Q: What chemical problem does this site on a Sel1 repeat family protein pose?

A: A binder must cover aromatic and aliphatic side chains on a largely helical surface while accommodating the polar and acidic groups among them. All structures and binding verdicts here come from computation, not experiment.

Q: The target is: MDRALLAAHAHGDTEALISYYTLAADHAQSPDEEGFFLTQAYVFALESNHSSIPALQSRLIKSGREQEDTPPRLPFR

The starting nanobody is: DVQLVESGGGLVQAGGSLRLSCAASGFDISYSILYWGRQAPGKGREWVSGIAVFDSFKAYASSVKGRFTISRDNAKNTLYLQMNNLKPEDTALYYCAKLDLGPSLKTYWGQGTQVTVSS

Co-folded model of the target and the binder:
């Protein structure tokens, strides 16, 4: 039952949204799944200039790097 | 009760395409976090693709990115996975899942639909 998540979305409860999506990322079984949830937490953190931004950004970079175990094609930087 | 029923699997030659469906009942998919996973024989489950609440964000495992597309039809309460350029390594039982997210987590699983890609 998604009532807590939907209520947080409806009320713009950014603290709850960051917390809930981070919880999902913590339980992820792969870097791809982790990245999916971290991206959502990060978007809400950016929208509210939340103190979690540096930690979430670091985890996103690591998550993406783990997905590219083969020699990377450096698209840009 | 939450129910997820997958369909659309089958046997296809490498390079072919299939579209999987996940018919949902007991909840409104437009307000849900949904994803596709797969499990090959004798291997662990692999997360394939997810779609955020309100269609705001979609993500794909690196092994399928550019070949698979996740979508939902809210009017039919159905989640889809369009699979193109299929490879033998895509052979697996494919299942959809609903994640109830809040202060805690709960996952609801479908029974899955078999996809077999012949070389």
């Amino acid at each position: 039952m998604d009532r807590a998540l939907l209520a947080a979305h409806a009320h713009g409860d950014t603290e709850a949204l960051i917390s809930y999506y981070t919880l999902a990322a913590d339980h992820a079984q792969s870097p791809d799944e982790e990245g999916f949830f971290l991206t959502q937490a990060y978007v809400f953190a950016l929208e509210s200039n939340h103190s979690s931004i540096p930690a979430l950004q670091s985890r996103l970079i690591k998550s993406g790097r783990e997905q590219e175990d083969t020699p990377p094609r450096l698209p840009f930087r | 009760d939450v129910q997820l029923v997958e369909s659309g699997g089958g046997l296809v030659q490498a390079g072919g395409s299939l579209r999987l469906s996940c018919a949902a009942s007991g909840f409104d998919i437009s307000y849900s976090i949904l994803y596709w996973g797969r499990q090959a024989p004798g291997k662990g489950r692999e997360w394939v693709s997810g779609i955020a609440v309100f269609d705001s964000f979609k993500a794909y495992a690196s092994s399928v990115k550019g070949r698979f597309t996740i979508s939902r039809d809210n009017a039919k309460n159905t989640l889809y996975l369009q699979m193109n350029n299929l490879k033998p390594e895509d052979t697996a039982l494919y299942y959809c899942a609903k994640l109830d997210l809040g202060p805690s987590l709960k996952t609801y699983w479908g029974q899955g639909t078999q996809v077999t890609v012949s070389s």

With each chain numbered sequentially, not by an antibody scheme, what do the binder substitutions Ala52→Arg in CDR2 and Gly102→Ser in CDR3 do?

A: The modelled interaction gets much weaker. Ala52 grazes target Phe36 and Gln40, and Gly102 grazes target Ala4, Tyr20 and Leu23. Crowding is possible, but the variant cannot be placed reliably.

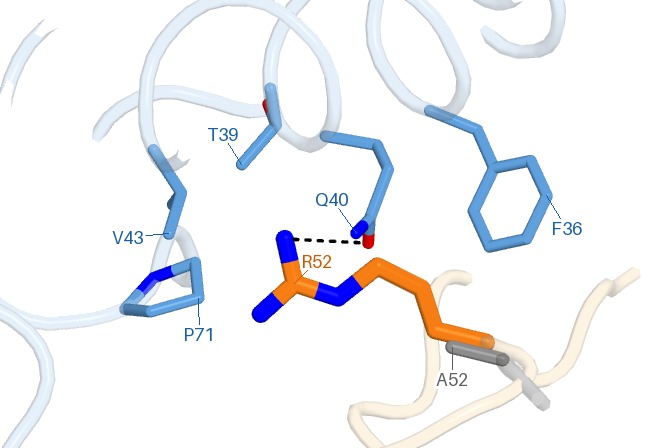
Ala52→Arg near target Phe36 and Gln40, with the old side chain gray, the new orange and target residues blue. In every panel, a dashed line is a polar contact in that particular model; the text follows the consensus of the predictions, so the two can differ.

Q: What about Leu101→Met in CDR3?

A: It is predicted to impair binding greatly. Leucine nestles among target Leu5, Tyr20, Tyr21 and Ala24, whereas methionine yields no dependable arrangement. Both are hydrophobic, so shape probably matters.

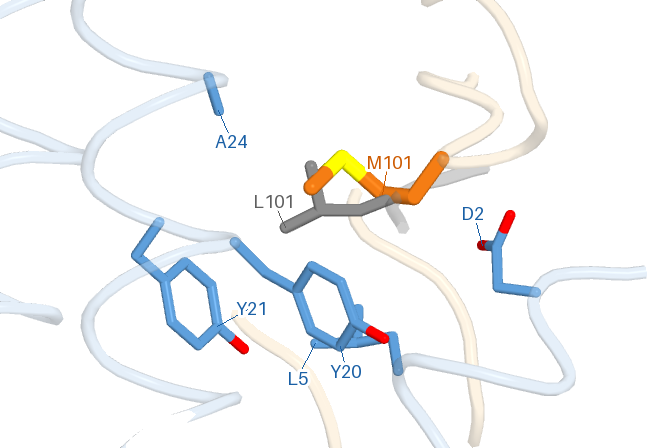
Leu101→Met among target Leu5, Tyr20, Tyr21 and Ala24.

Q: And Gly102→Asp with Ser104→Asn, further along that loop?

A: The modelled interaction weakens. Both original residues brush target Leu23, but the variant's position is too uncertain to explain the loss.

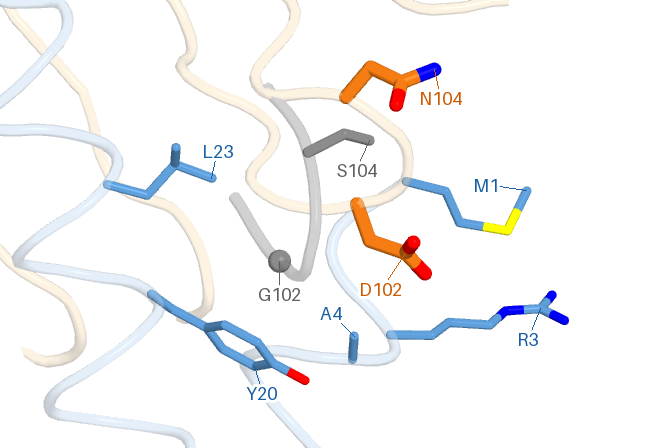
Gly102→Asp and Ser104→Asn overlaid on the earlier pose, near target Tyr20 and Leu23.

Q: How do Asp100→Glu and Lys106→Arg in CDR3 fare?

A: They are predicted to improve binding, and this variant becomes the baseline for comparison. Asp100 rests against target Met1; the longer glutamate also lies against target Asp2, though their like charges remain close. Neither residue at 106 makes lasting contact. Extra reach may help, but neither substitution is isolated.

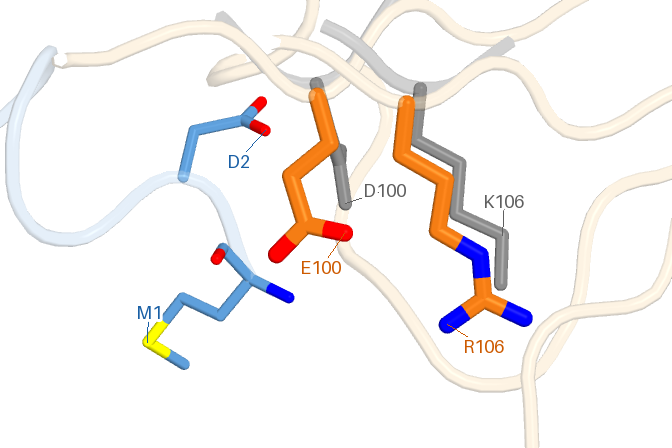
Asp100→Glu and Lys106→Arg, with target Met1 and Asp2.

Q: What of Val53→Tyr and Phe57→Gln in CDR2?

A: Predicted binding is impaired. Position 53 still meets target His9. Gln57 hydrogen-bonds to target Gln40 but gives up the ring's contacts with target Phe36 and Leu74, perhaps a poor trade.

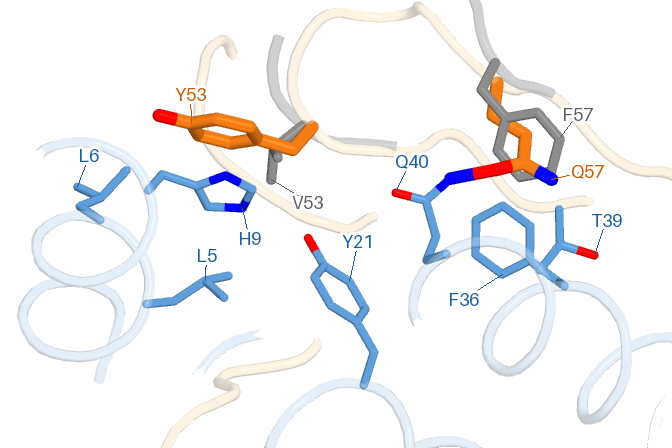
Val53→Tyr and Phe57→Gln near target His9, Phe36 and Gln40.

Q: And Leu105→Val in CDR3?

A: The modelled interaction gets weaker. Both side chains touch target Leu23 and His27, so the contacts offer no clear cause; shorter valine may fit less snugly.

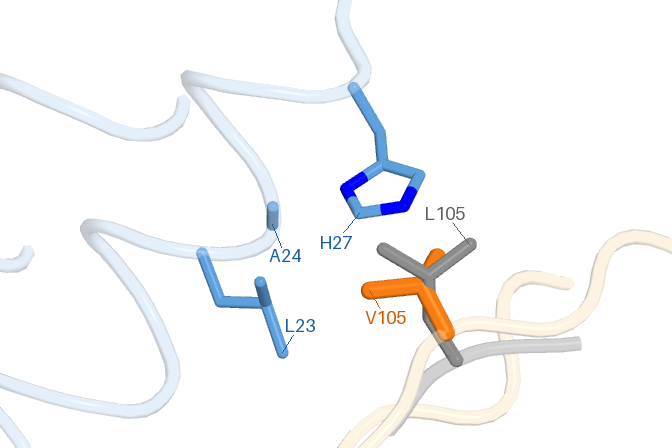
Leu105→Val beside target Leu23 and His27.

Q: What happens with Phe57→Glu and Leu105→Ile?

A: The pair is expected to impair binding. Ile105 adds target Ala24, but Glu57 retains only target Phe36, losing Thr39, Gln40 and Leu74. A carboxylate probably covers this patch poorly.

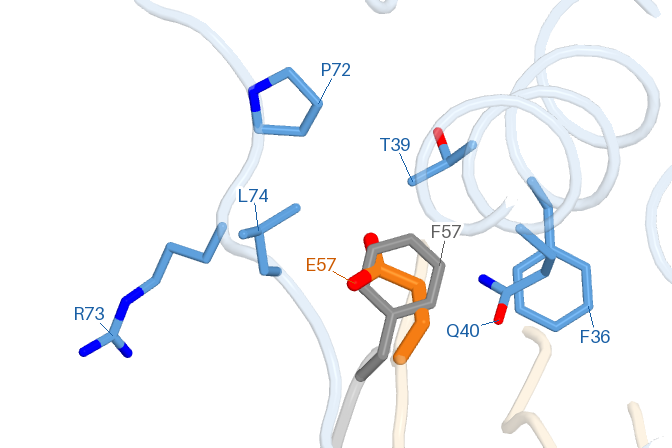
Phe57→Glu near target Phe36, Thr39, Gln40 and Leu74.

Q: And Ile51→Val in CDR2 with Leu105→Phe?

A: The modelled interaction becomes far weaker. Position 51 still skims target Phe36, and 105 still meets target Leu23 and His27, leaving the drop unexplained.

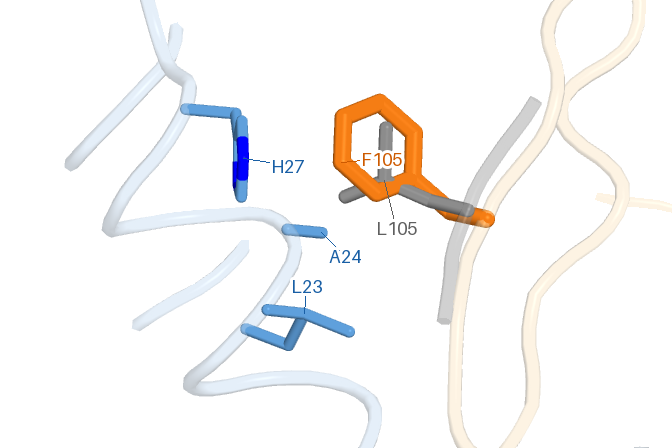
Leu105→Phe beside target Leu23, Ala24 and His27.

Q: What does Asp55→Arg in CDR2 do alongside Leu105→Ile?

A: Together they impair predicted binding. Position 55, previously without a stable partner, forms a salt bridge with target Glu47, and Ile105 adds target Ala24, but binder Val53 leaves target His9. New contacts evidently need not bring a net gain.

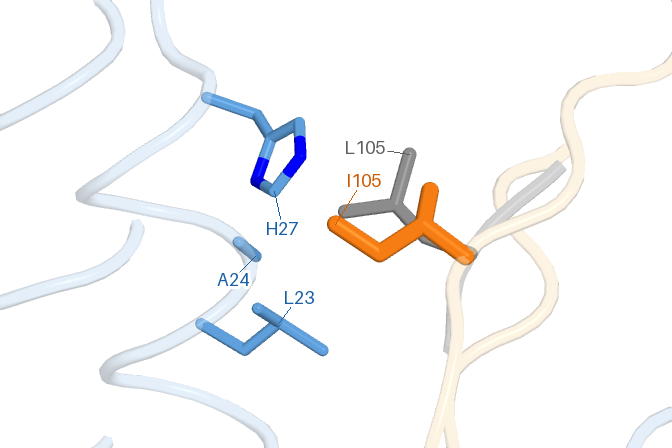
Leu105→Ile beside target Leu23, Ala24 and His27.

Q: How about Lys98→His and Pro103→Asp in CDR3?

A: A much weaker modelled interaction results, with no trustworthy placement. Lys98 forms a salt bridge with target Asp2, which mostly neutral histidine is unlikely to keep. Pro103 lies against target Tyr20, where a charge may be unwelcome.

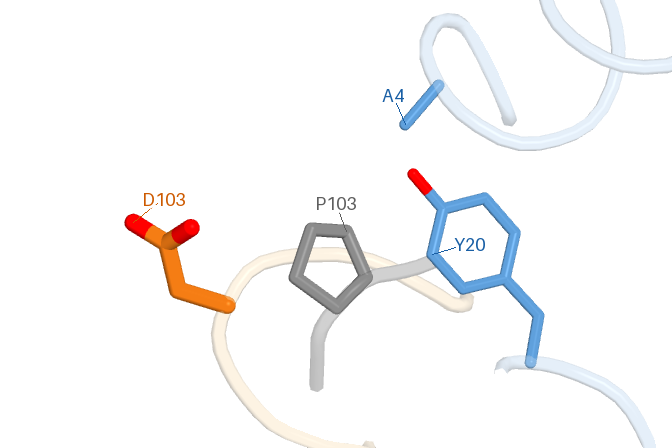
Pro103→Asp overlaid on the earlier pose, near target Ala4 and Tyr20.

Q: And Val53→Gly with Leu101→Ile?

A: They weaken the modelled interaction. Glycine loses valine's contact with target His9, and isoleucine, branching nearer the backbone than leucine, misses target Ala24. Either loss could matter.

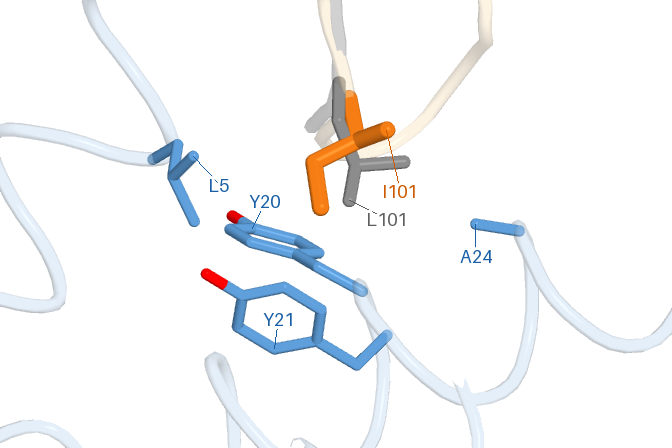
Leu101→Ile among target Leu5, Tyr20, Tyr21 and Ala24.

Q: What follows from Gly50→Tyr and Ala59→Tyr in CDR2?

A: Predicted binding is severely impaired. Gly50 grazes target Phe36 and Ala59 sits against it, so added rings may lack room. The variant has no reliable binding geometry.

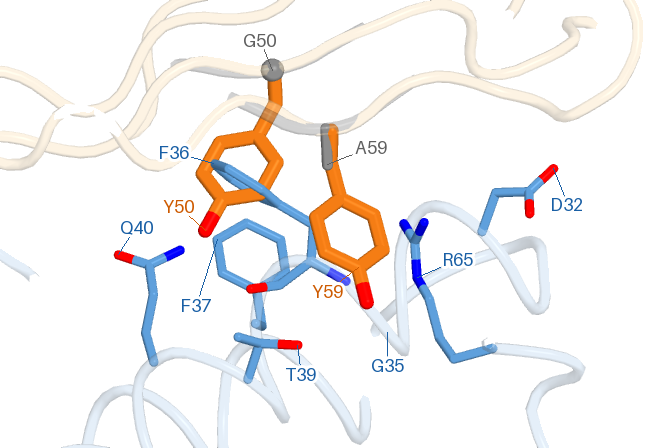
Gly50→Tyr and Ala59→Tyr overlaid on the earlier pose, around target Phe36.

Q: And Gly50→Trp alone?

A: The modelled interaction again gets far weaker, with placement unresolved. This isolates position 50 and suggests that bulk there collides with target Phe36 or its neighbours.

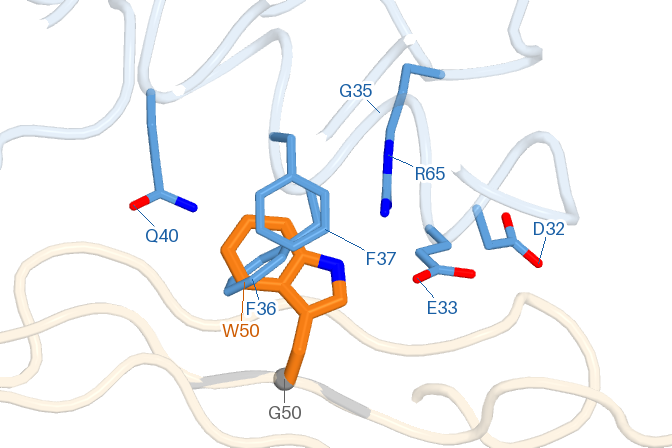
Gly50→Trp overlaid on the earlier pose, near target Phe36 and Phe37.

Q: What about Asp55→Ile?

A: The modelled interaction gets stronger, and Ile55 joins the baseline. Unlike the unengaged aspartate, it lies against target Gln40 and Val43, plausibly burying nonpolar surface. Nearby contacts shift: binder Ala52 settles against target Gln40 as binder Phe57 leaves it, and binder Val53 loses target His9.

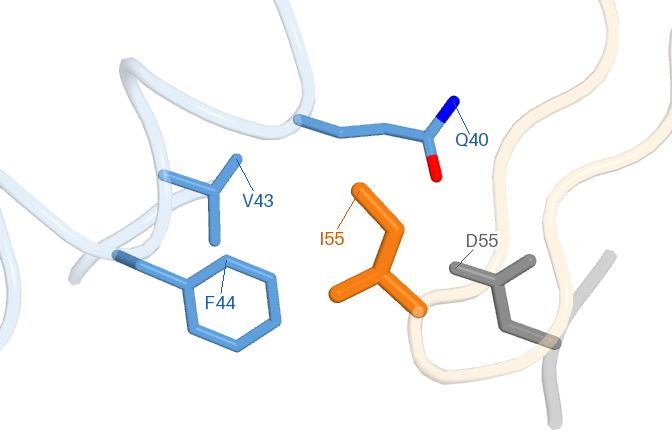
Asp55→Ile near target Gln40 and Val43, with the old binder overlaid on the new pose.

Q: How does Phe54→Ile in CDR2 fare with Leu101→Ile?

A: This variant is predicted to impair binding sharply. Position 54 keeps target His9 but loses Leu6, while 101 trades target Ala24 for Leu5. Their effects cannot be separated here.

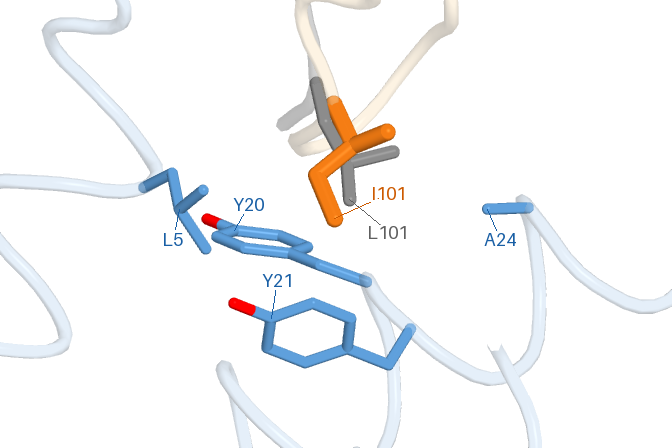
Leu101→Ile with target Leu5, Tyr20, Tyr21 and Ala24.

Q: And Phe54→Ile with Ala52→Asn?

A: Predicted binding improves, and both enter the baseline. Where alanine simply touches target Gln40, the asparagine amide hydrogen-bonds to target Tyr21 and Gln40. Ile54 keeps target Leu6 and His9 and adds Leu5, while the binder's Leu101 backbone gains a hydrogen bond to target Asp2. Satisfying polar groups amid nonpolar contacts may explain the pair's gain.

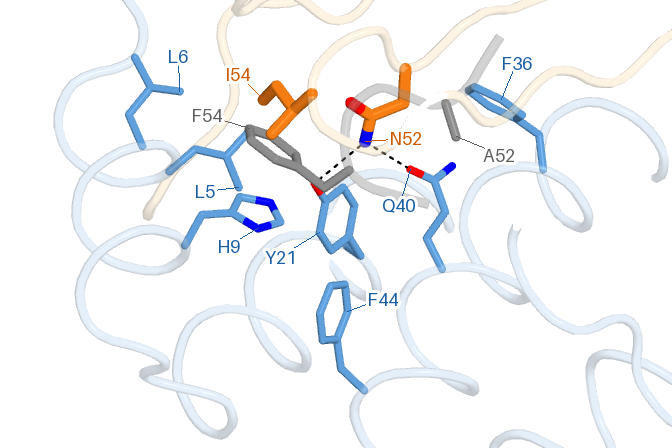
Ala52→Asn and Phe54→Ile near target Leu5, Leu6, His9, Tyr21 and Gln40.

Q: What do Gly102→Tyr and Pro103→Trp do?

A: They make the modelled interaction much weaker. Tyr102 only brushes target Met1, Trp103 loses proline's contacts with target Ala4 and Tyr20, and binder Leu101 leaves target Leu5 and Tyr20. The large rings probably unseat the loop.

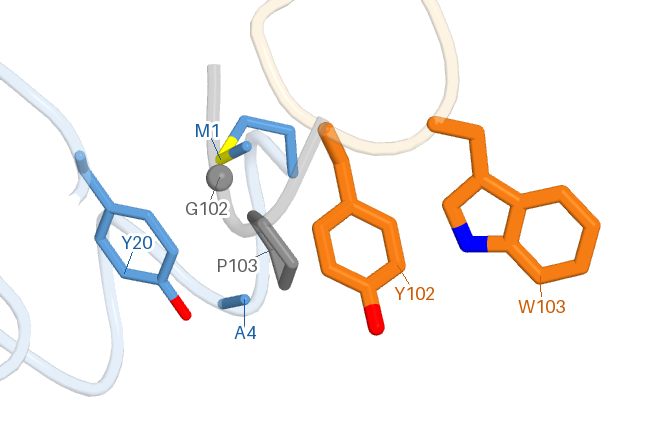
Gly102→Tyr and Pro103→Trp near target Met1, Ala4 and Tyr20.

Q: Which design comes out best overall?

A: The one carrying Ala52→Asn, Phe54→Ile, Asp55→Ile, Asp100→Glu and Lys106→Arg. Its interface is confidently modelled, and its predicted binding is far better than the starting design's.

Its sequence is: DVQLVESGGGLVQAGGSLRLSCAASGFDISYSILYWGRQAPGKGREWVSGINVIISFKAYASSVKGRFTISRDNAKNTLYLQMNNLKPEDTALYYCAKLELGPSLRTYWGQGTQVTVSS

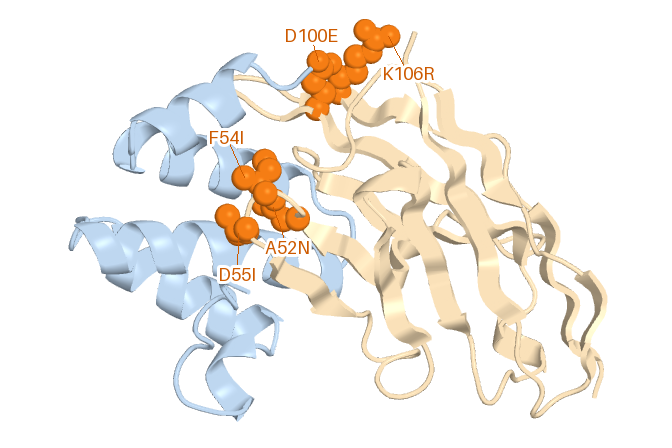
The final complex, with the target pale blue, the binder pale orange and side chains that differ from the start as orange spheres.

Q: What does this target want from a binder?

A: In CDR3, the predictions favor leucine at 101, among target Leu5, Tyr20, Tyr21 and Ala24, and at 105, against target Leu23 and His27. On evidence from paired substitutions, they also favor compact Gly102 and Pro103, positive Lys98 opposite target Asp2, and Glu100 by target Met1, introduced together with Arg106.

In CDR2, they favor tiny Gly50 beside target Phe36 and nonpolar Ile55 by target Gln40. Paired substitutions support aromatic Phe57 across target Phe36 and Leu74, and hydrogen-bonding Asn52 combined with aliphatic Ile54. Binder Ile33, Trp47 and Leu99 help cover target Phe36 and Phe37, but are never varied.

The predictions argue against bulk at binder position 50, large rings at 102 and 103 together, polar replacements for Phe57, and even conservative substitutions of Leu101 or Leu105.